The starting design is an 81-residue minibinder that lays its first and third helices against a helix and a neighbouring strand of its target, a polyketide cyclase/dehydrase from Hyphomicrobiales. All structures and binding outcomes here are computed, not measured.

Starting design: GFENLEEILKDPDEALDFLFENYESFDKETKKKLAKVMLKIGEESEEDLMIFAYAMKYVLGLPGEKEESPKEFLEKVAKGV

Target: MTIYKSRIIPVSIDRDWREVYDFASIPENFQRWAAGLGRRFEQSGEEWTAEDPDGRLIRIRFSRPNEFGVLDHIVFIEEKETRNAVRVVPNGTGAEVMFTLLKAPEMKDETFAADAAAVGRDLHALKALLER

Here is the predicted structure of the unmutated complex.
Amino acid sequence: MTIYKSRIIPVSIDRDWREVYDFASIPENFQRWAAGLGRRFEQSGEEWTAEDPDGRLIRIRFSRPNEFGVLDHIVFIEEKETRNAVRVVPNGTGAEVMFTLLKAPEMKDETFAADAAAVGRDLHALKALLER
Amino acid sequence: GFENLEEILKDPDEALDFLFENYESFDKETKKKLAKVMLKIGEESEEDLMIFAYAMKYVLGLPGEKEESPKEFLEKVAKGV
């Protein structure tokens, strides 16, 4: 069986969805709302790199700019690849941002729940920045 | 007012955002009532119970013990400990 358990973590932002996309799709802005990047968030070719709090190299590959609200990105830490599906859609006069969290079969329930809480924090930070 | 806490926390689209936006502004009695609502929701969803506990413990920084279950943690918050 290859279908994983999923949970969508959303946030509603009281700002035009294209403005939300434009802000969130710029890689330089990512560290302003996403925790865990530590320091030295810098472009390296087509990827971005940072050093997490434990000193490990993080590489991030962002989606190219697009008309569809796609904010998907791939995070590489050591040999592990994590694909994060993130989307922005219109919600009335504002925006809905949705992070699809997937639970691999070997992932502990506690890890999945902690990840959901951390994603919720990041999305709330994005909302707070954009509703200033 | 907190009359709508149960409705808000049952809605996953609103629950975490509501918690992070408002928790620091709640008085002590509201914080206790919030934890009681979370425990009630947790009776039907262990996953939601864990998410609420970990949001409070690891994101909001409320003190907890290493071997404390999510339920035990929230019961202490509900009592004001």

The binder's first helix meets the target around Pro10 and from Gly120 to Lys127. Its third helix covers an alanine-rich stretch around target Ala113 and forms salt bridges with target Lys5 and Arg7. Each trial makes one substitution in the reference, the best design so far.

Q: Binder Asp17, in the first helix, hydrogen-bonds to target His124 and touches Val11 and Lys127. What does phenylalanine in place of Asp17 do?

A: The design ranks worse. The ring contacts target Pro10, Val11, Leu123 and His124, but this packing apparently fails to repay the lost hydrogen bond.

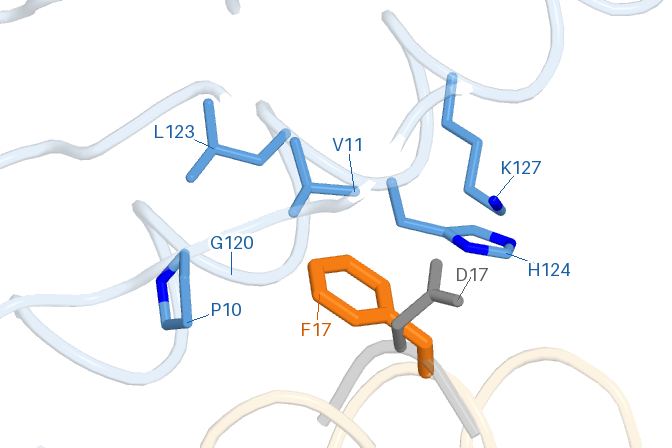
Phenylalanine (orange) in place of Asp17 (gray), with target residues including Val11, Leu123 and His124 in blue. Dashes in these pictures mark polar contacts in a single prediction; a bond that most other predictions lack is treated as absent in the text.

Q: In the third helix, binder Glu47 forms salt bridges with target Lys5 and Arg7 and rests against Phe112. How does threonine in place of Glu47 fare?

A: It scores far below the reference, with no reliable bound arrangement. Threonine is short and neutral, so both salt bridges are probably lost.

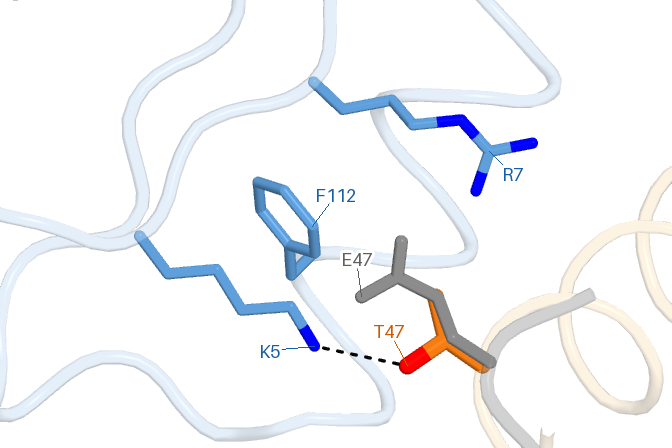
Threonine in place of Glu47, beside target Lys5, Arg7 and Phe112.

Q: Binder Phe20, in the first helix, lies against target Gly120, Arg121 and His124. What follows from glutamine in place of Phe20?

A: Predicted affinity is much lower, and the binder's placement becomes uncertain. Glycine leaves room on a helix surface, which a flat ring likely covers better than a flexible, polar chain.

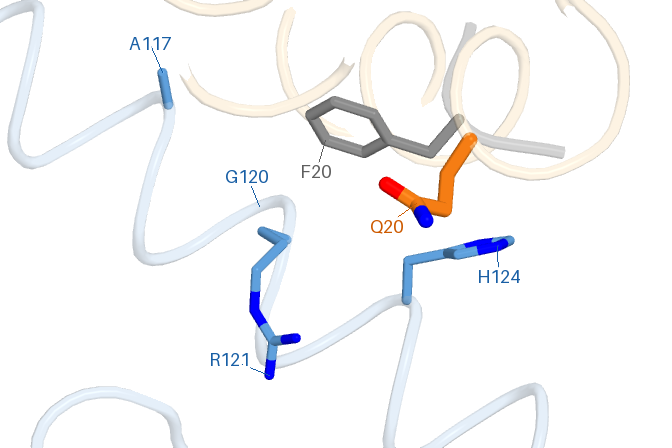
Glutamine in place of Phe20, overlaid on the reference pose near target Gly120, Arg121 and His124.

Q: What about methionine in place of Tyr54, a third-helix residue touching target Glu110, Ala113 and Ala114?

A: The modelled interaction gets stronger, and this design becomes the reference. Met54 keeps the two alanine contacts and leaves Glu110. Elsewhere, target Lys127 now touches binder Glu21 instead of Asp17, and binder Val59 loses target Arg121. A pliable, nonpolar chain may fit the alanine methyl groups better than a bulky phenol.

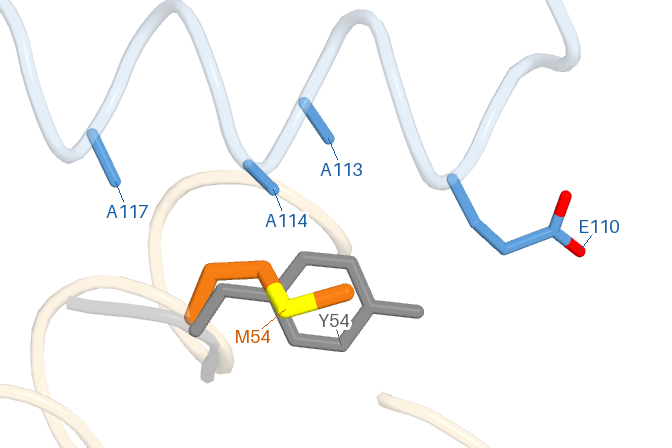
Methionine in place of Tyr54, with target Glu110, Ala113, Ala114 and Ala117.

Q: Binder Ile41, in the second helix, has no lasting contact with the target. What comes of valine in place of Ile41?

A: The design ranks about the same, and the reference keeps isoleucine. Valine has no steady contact either, so this small trim probably leaves the interface alone.

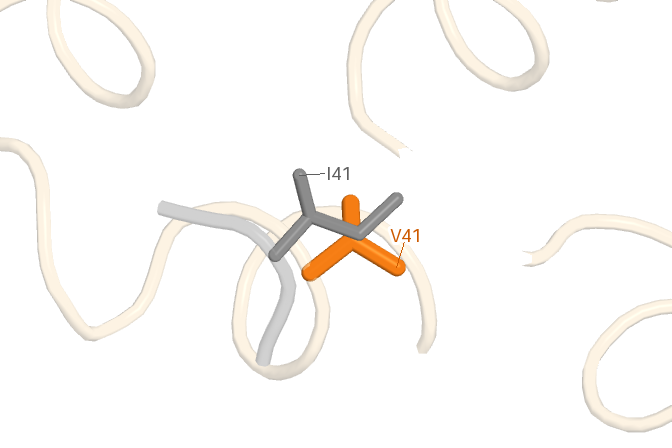
Valine in place of Ile41, with no target residue near enough to show.

Q: Binder Asp13, in the first helix, leans on target Pro10. How does leucine in place of Asp13 compare?

A: It ranks far worse. Leucine touches target Ile9 instead, while binder Glu21 loses target Lys127 and binder Glu47 loses target Phe112. Such scattered losses suggest that the binder sits differently.

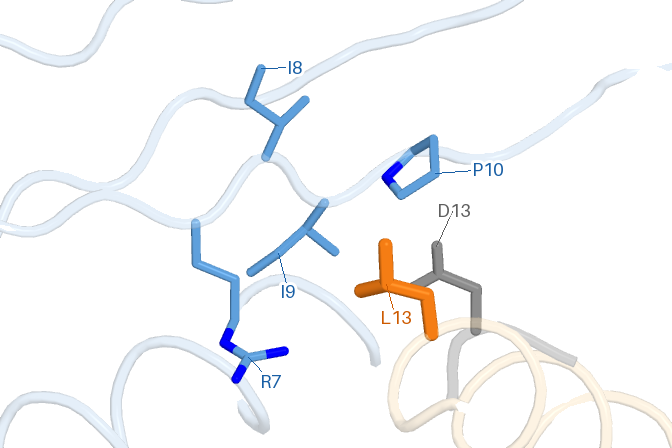
Leucine in place of Asp13, alongside target Arg7 through Pro10.

Q: What happens with threonine in place of Phe20, whose ring covers target Gly120, Arg121 and His124?

A: The modelled interaction gets much weaker, and no dependable pose emerges. Threonine is probably too small to span this patch, and its branched shape is less suited to a helix.

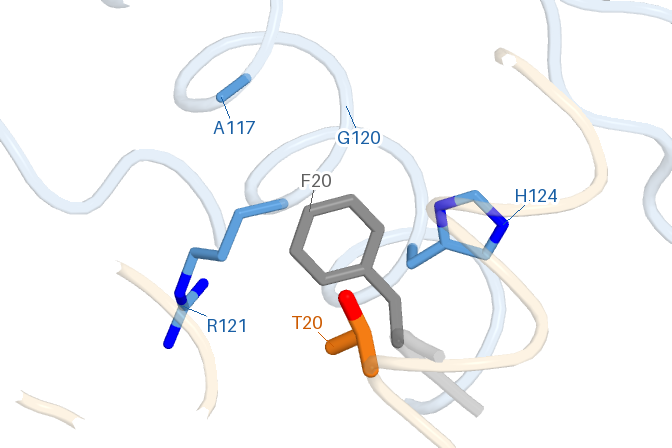
Threonine in place of Phe20, overlaid on the reference pose by target Gly120, Arg121 and His124.

Q: And asparagine in place of Phe20, against the same three target residues?

A: This variant scores far below the reference and cannot be placed with confidence. Three polar replacements behave alike, suggesting that the patch needs the ring's broad, nonpolar face.

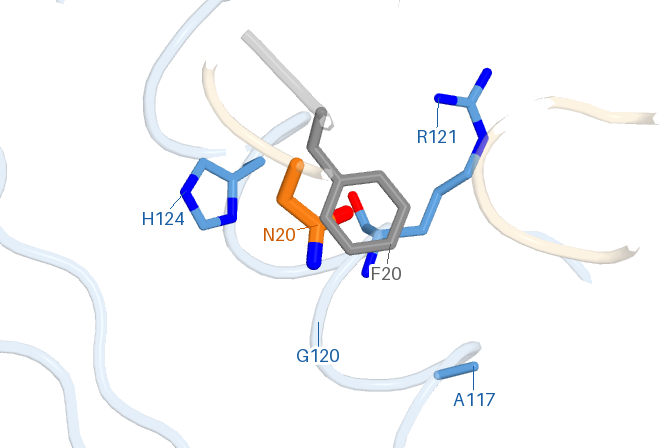
Asparagine in place of Phe20, with target Gly120, Arg121 and His124.

Q: Binder Glu21, in the first helix, touches target His124 and Lys127. What is the effect of tyrosine in place of Glu21?

A: Predicted affinity is far lower, with the bound geometry left in doubt. The ring may crowd the target helix, and removing a negative charge near Lys127 could add to the cost.

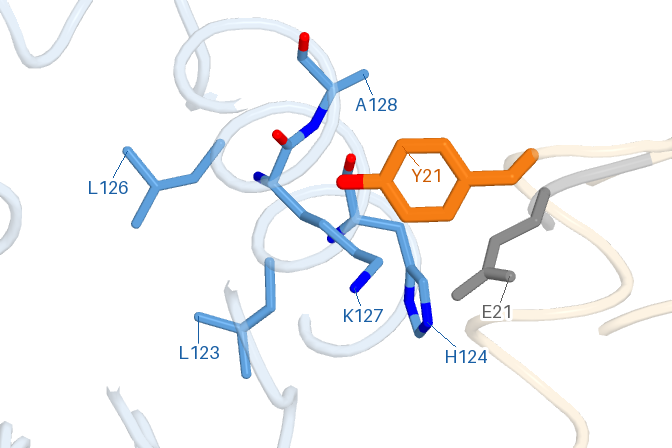
Tyrosine in place of Glu21, overlaid on the reference pose near target His124, Lys127 and Ala128.

Q: In the third helix, binder Met50 rests on target Asp109 and Ala113. How does tyrosine in place of Met50 do?

A: It ranks much worse and yields no trustworthy pose. A rigid ring may be unable to follow the surface as methionine does.

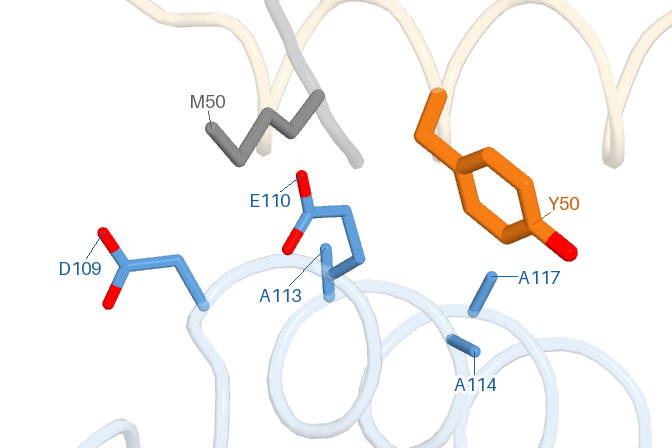
Tyrosine in place of Met50, beside target Asp109, Glu110 and Ala113.

Q: What about aspartate in place of Glu47, which pairs with target Lys5 and Arg7 and touches Phe112?

A: The modelled interaction gets weaker. Asp47 retains only the Lys5 salt bridge, while target Arg7 gains one with binder Asp13. The charge is unchanged, so glutamate's extra carbon probably supplies the reach needed for all three partners.

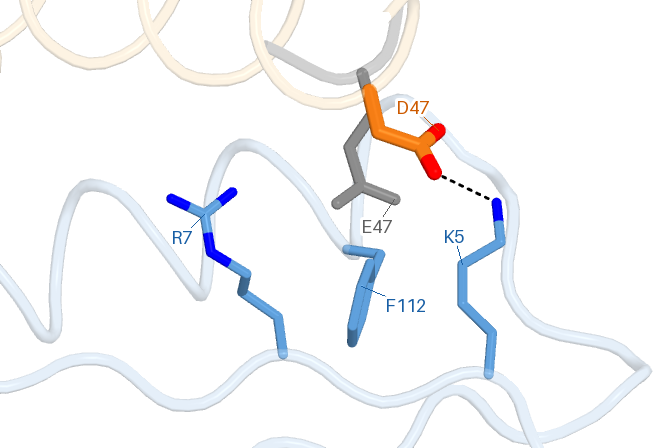
Aspartate in place of Glu47, with target Lys5, Arg7 and Phe112.

Q: Binder Asp48, in the third helix, also forms a salt bridge with target Arg7. What does glutamine in place of Asp48 bring?

A: The design scores far below the reference, and its position on the target is unclear. A neutral amide cannot make that salt bridge, which likely helps hold the helix in place.

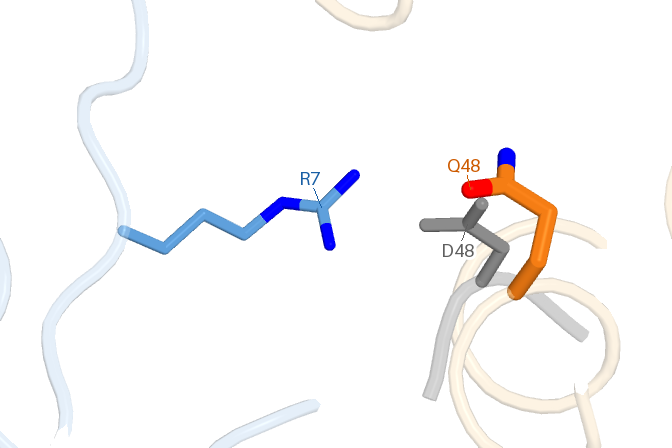
Glutamine in place of Asp48, overlaid on the reference pose beside target Arg7.

Q: Binder Pro12, in the first helix, only grazes target Arg7. What happens with glutamate in place of Pro12?

A: Predicted affinity is much lower. Glutamate also just brushes Arg7, and binder Glu21 loses target Lys127. The contacts do not explain so large a drop; proline's rigidity may help shape the binder.

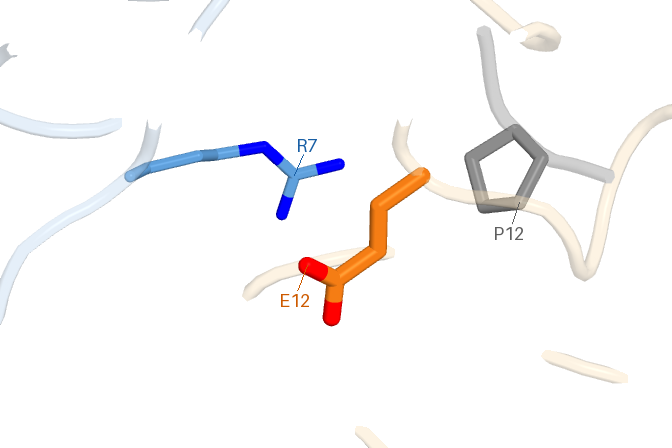
Glutamate in place of Pro12, near target Arg7.

Q: How does the design respond to phenylalanine in place of Glu21, the neighbour of target His124 and Lys127?

A: It ranks far worse, without a convincing bound pose. Tyrosine behaves similarly, so the likely cause is aromatic bulk or the missing charge.

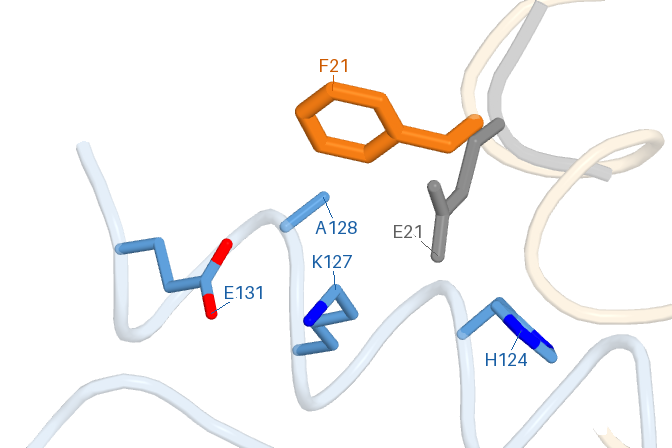
Phenylalanine in place of Glu21, overlaid on the reference pose near target His124, Lys127 and Glu131.

Q: Binder Tyr58, in the third helix, lies against target Ala118 and Arg121. What follows from isoleucine in place of Tyr58?

A: Predicted affinity is higher, and Ile58 joins Met54 in the reference. It keeps target Arg121 and trades Ala118 for Ala117. A compact, nonpolar side chain may nestle more easily between the alanine and the arginine's hydrocarbon stem.

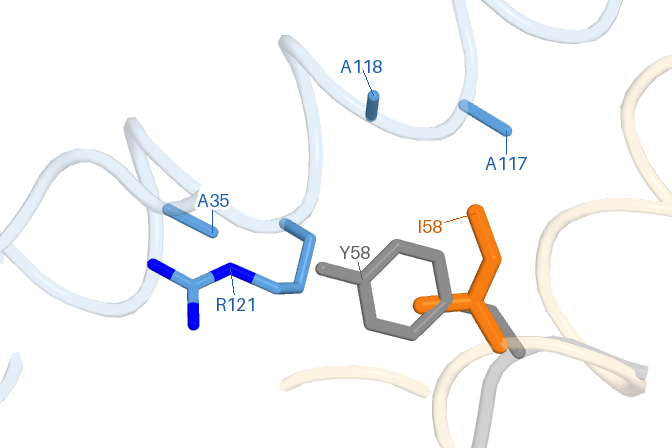
Isoleucine in place of Tyr58, with target Ala117, Ala118 and Arg121.

Q: What comes of phenylalanine in place of Met50, which still touches target Asp109 and Ala113?

A: The modelled interaction gets far weaker, leaving the new contacts uncertain. Both rings tried here fare poorly, which points to their shape more than to tyrosine's hydroxyl.

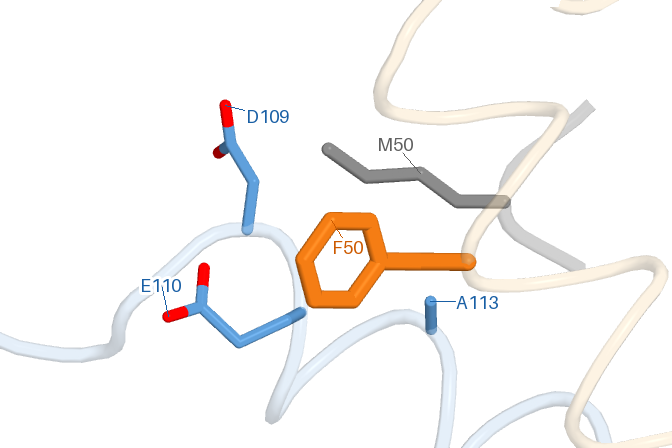
Phenylalanine in place of Met50, beside target Asp109, Glu110 and Ala113.

Q: Binder Ile51, in the third helix, sits among target Arg7, Ala113, Ala116 and Ala117. How does phenylalanine in place of Ile51 compare?

A: It scores far below the reference and has no reliable placement. The space between the target's strand and helix probably fits isoleucine too closely to admit a ring.

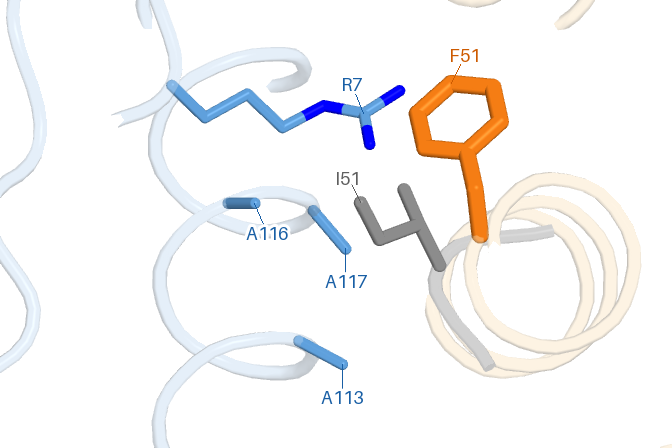
Phenylalanine in place of Ile51, overlaid on the reference pose among target Arg7, Ala113, Ala116 and Ala117.

The best design overall carries methionine in place of Tyr54 and isoleucine in place of Tyr58. It ranks far better than the starting design, and its interface is predicted with confidence.

Final design: GFENLEEILKDPDEALDFLFENYESFDKETKKKLAKVMLKIGEESEEDLMIFAMAMKIVLGLPGEKEESPKEFLEKVAKGV

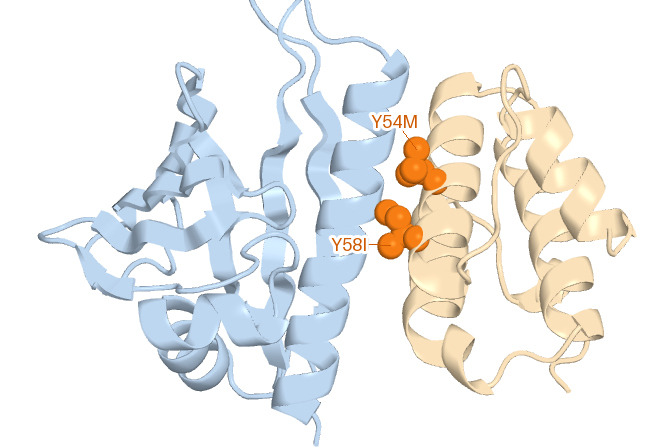
The final complex, with the target pale blue, the binder pale orange and the side chains that differ from the start as orange spheres.

Against this target, the predictions favor nonpolar, nonaromatic side chains over the alanine-rich face from Ala113 to Ala117. Binder Met50, Ile51, Met54 and Ile58 supply them, and at each position the aromatic residues tried rank worse. A ring is favored at binder Phe20, over target Gly120 and between Arg121 and His124.

Around this core, the predictions favor acidic side chains. Binder Glu47 reaches both target Lys5 and Arg7, and binder Asp48 adds another salt bridge to Arg7. In the first helix, Asp17 hydrogen-bonds to target His124, Glu21 meets target His124 and Lys127, and Asp13 rests on target Pro10. Binder Pro12 also appears worth keeping despite its slight contact. For predicted affinity, the changes to avoid are removing these charges, shortening Glu47, replacing Phe20 with a smaller polar residue and setting aromatic rings against the target's alanines.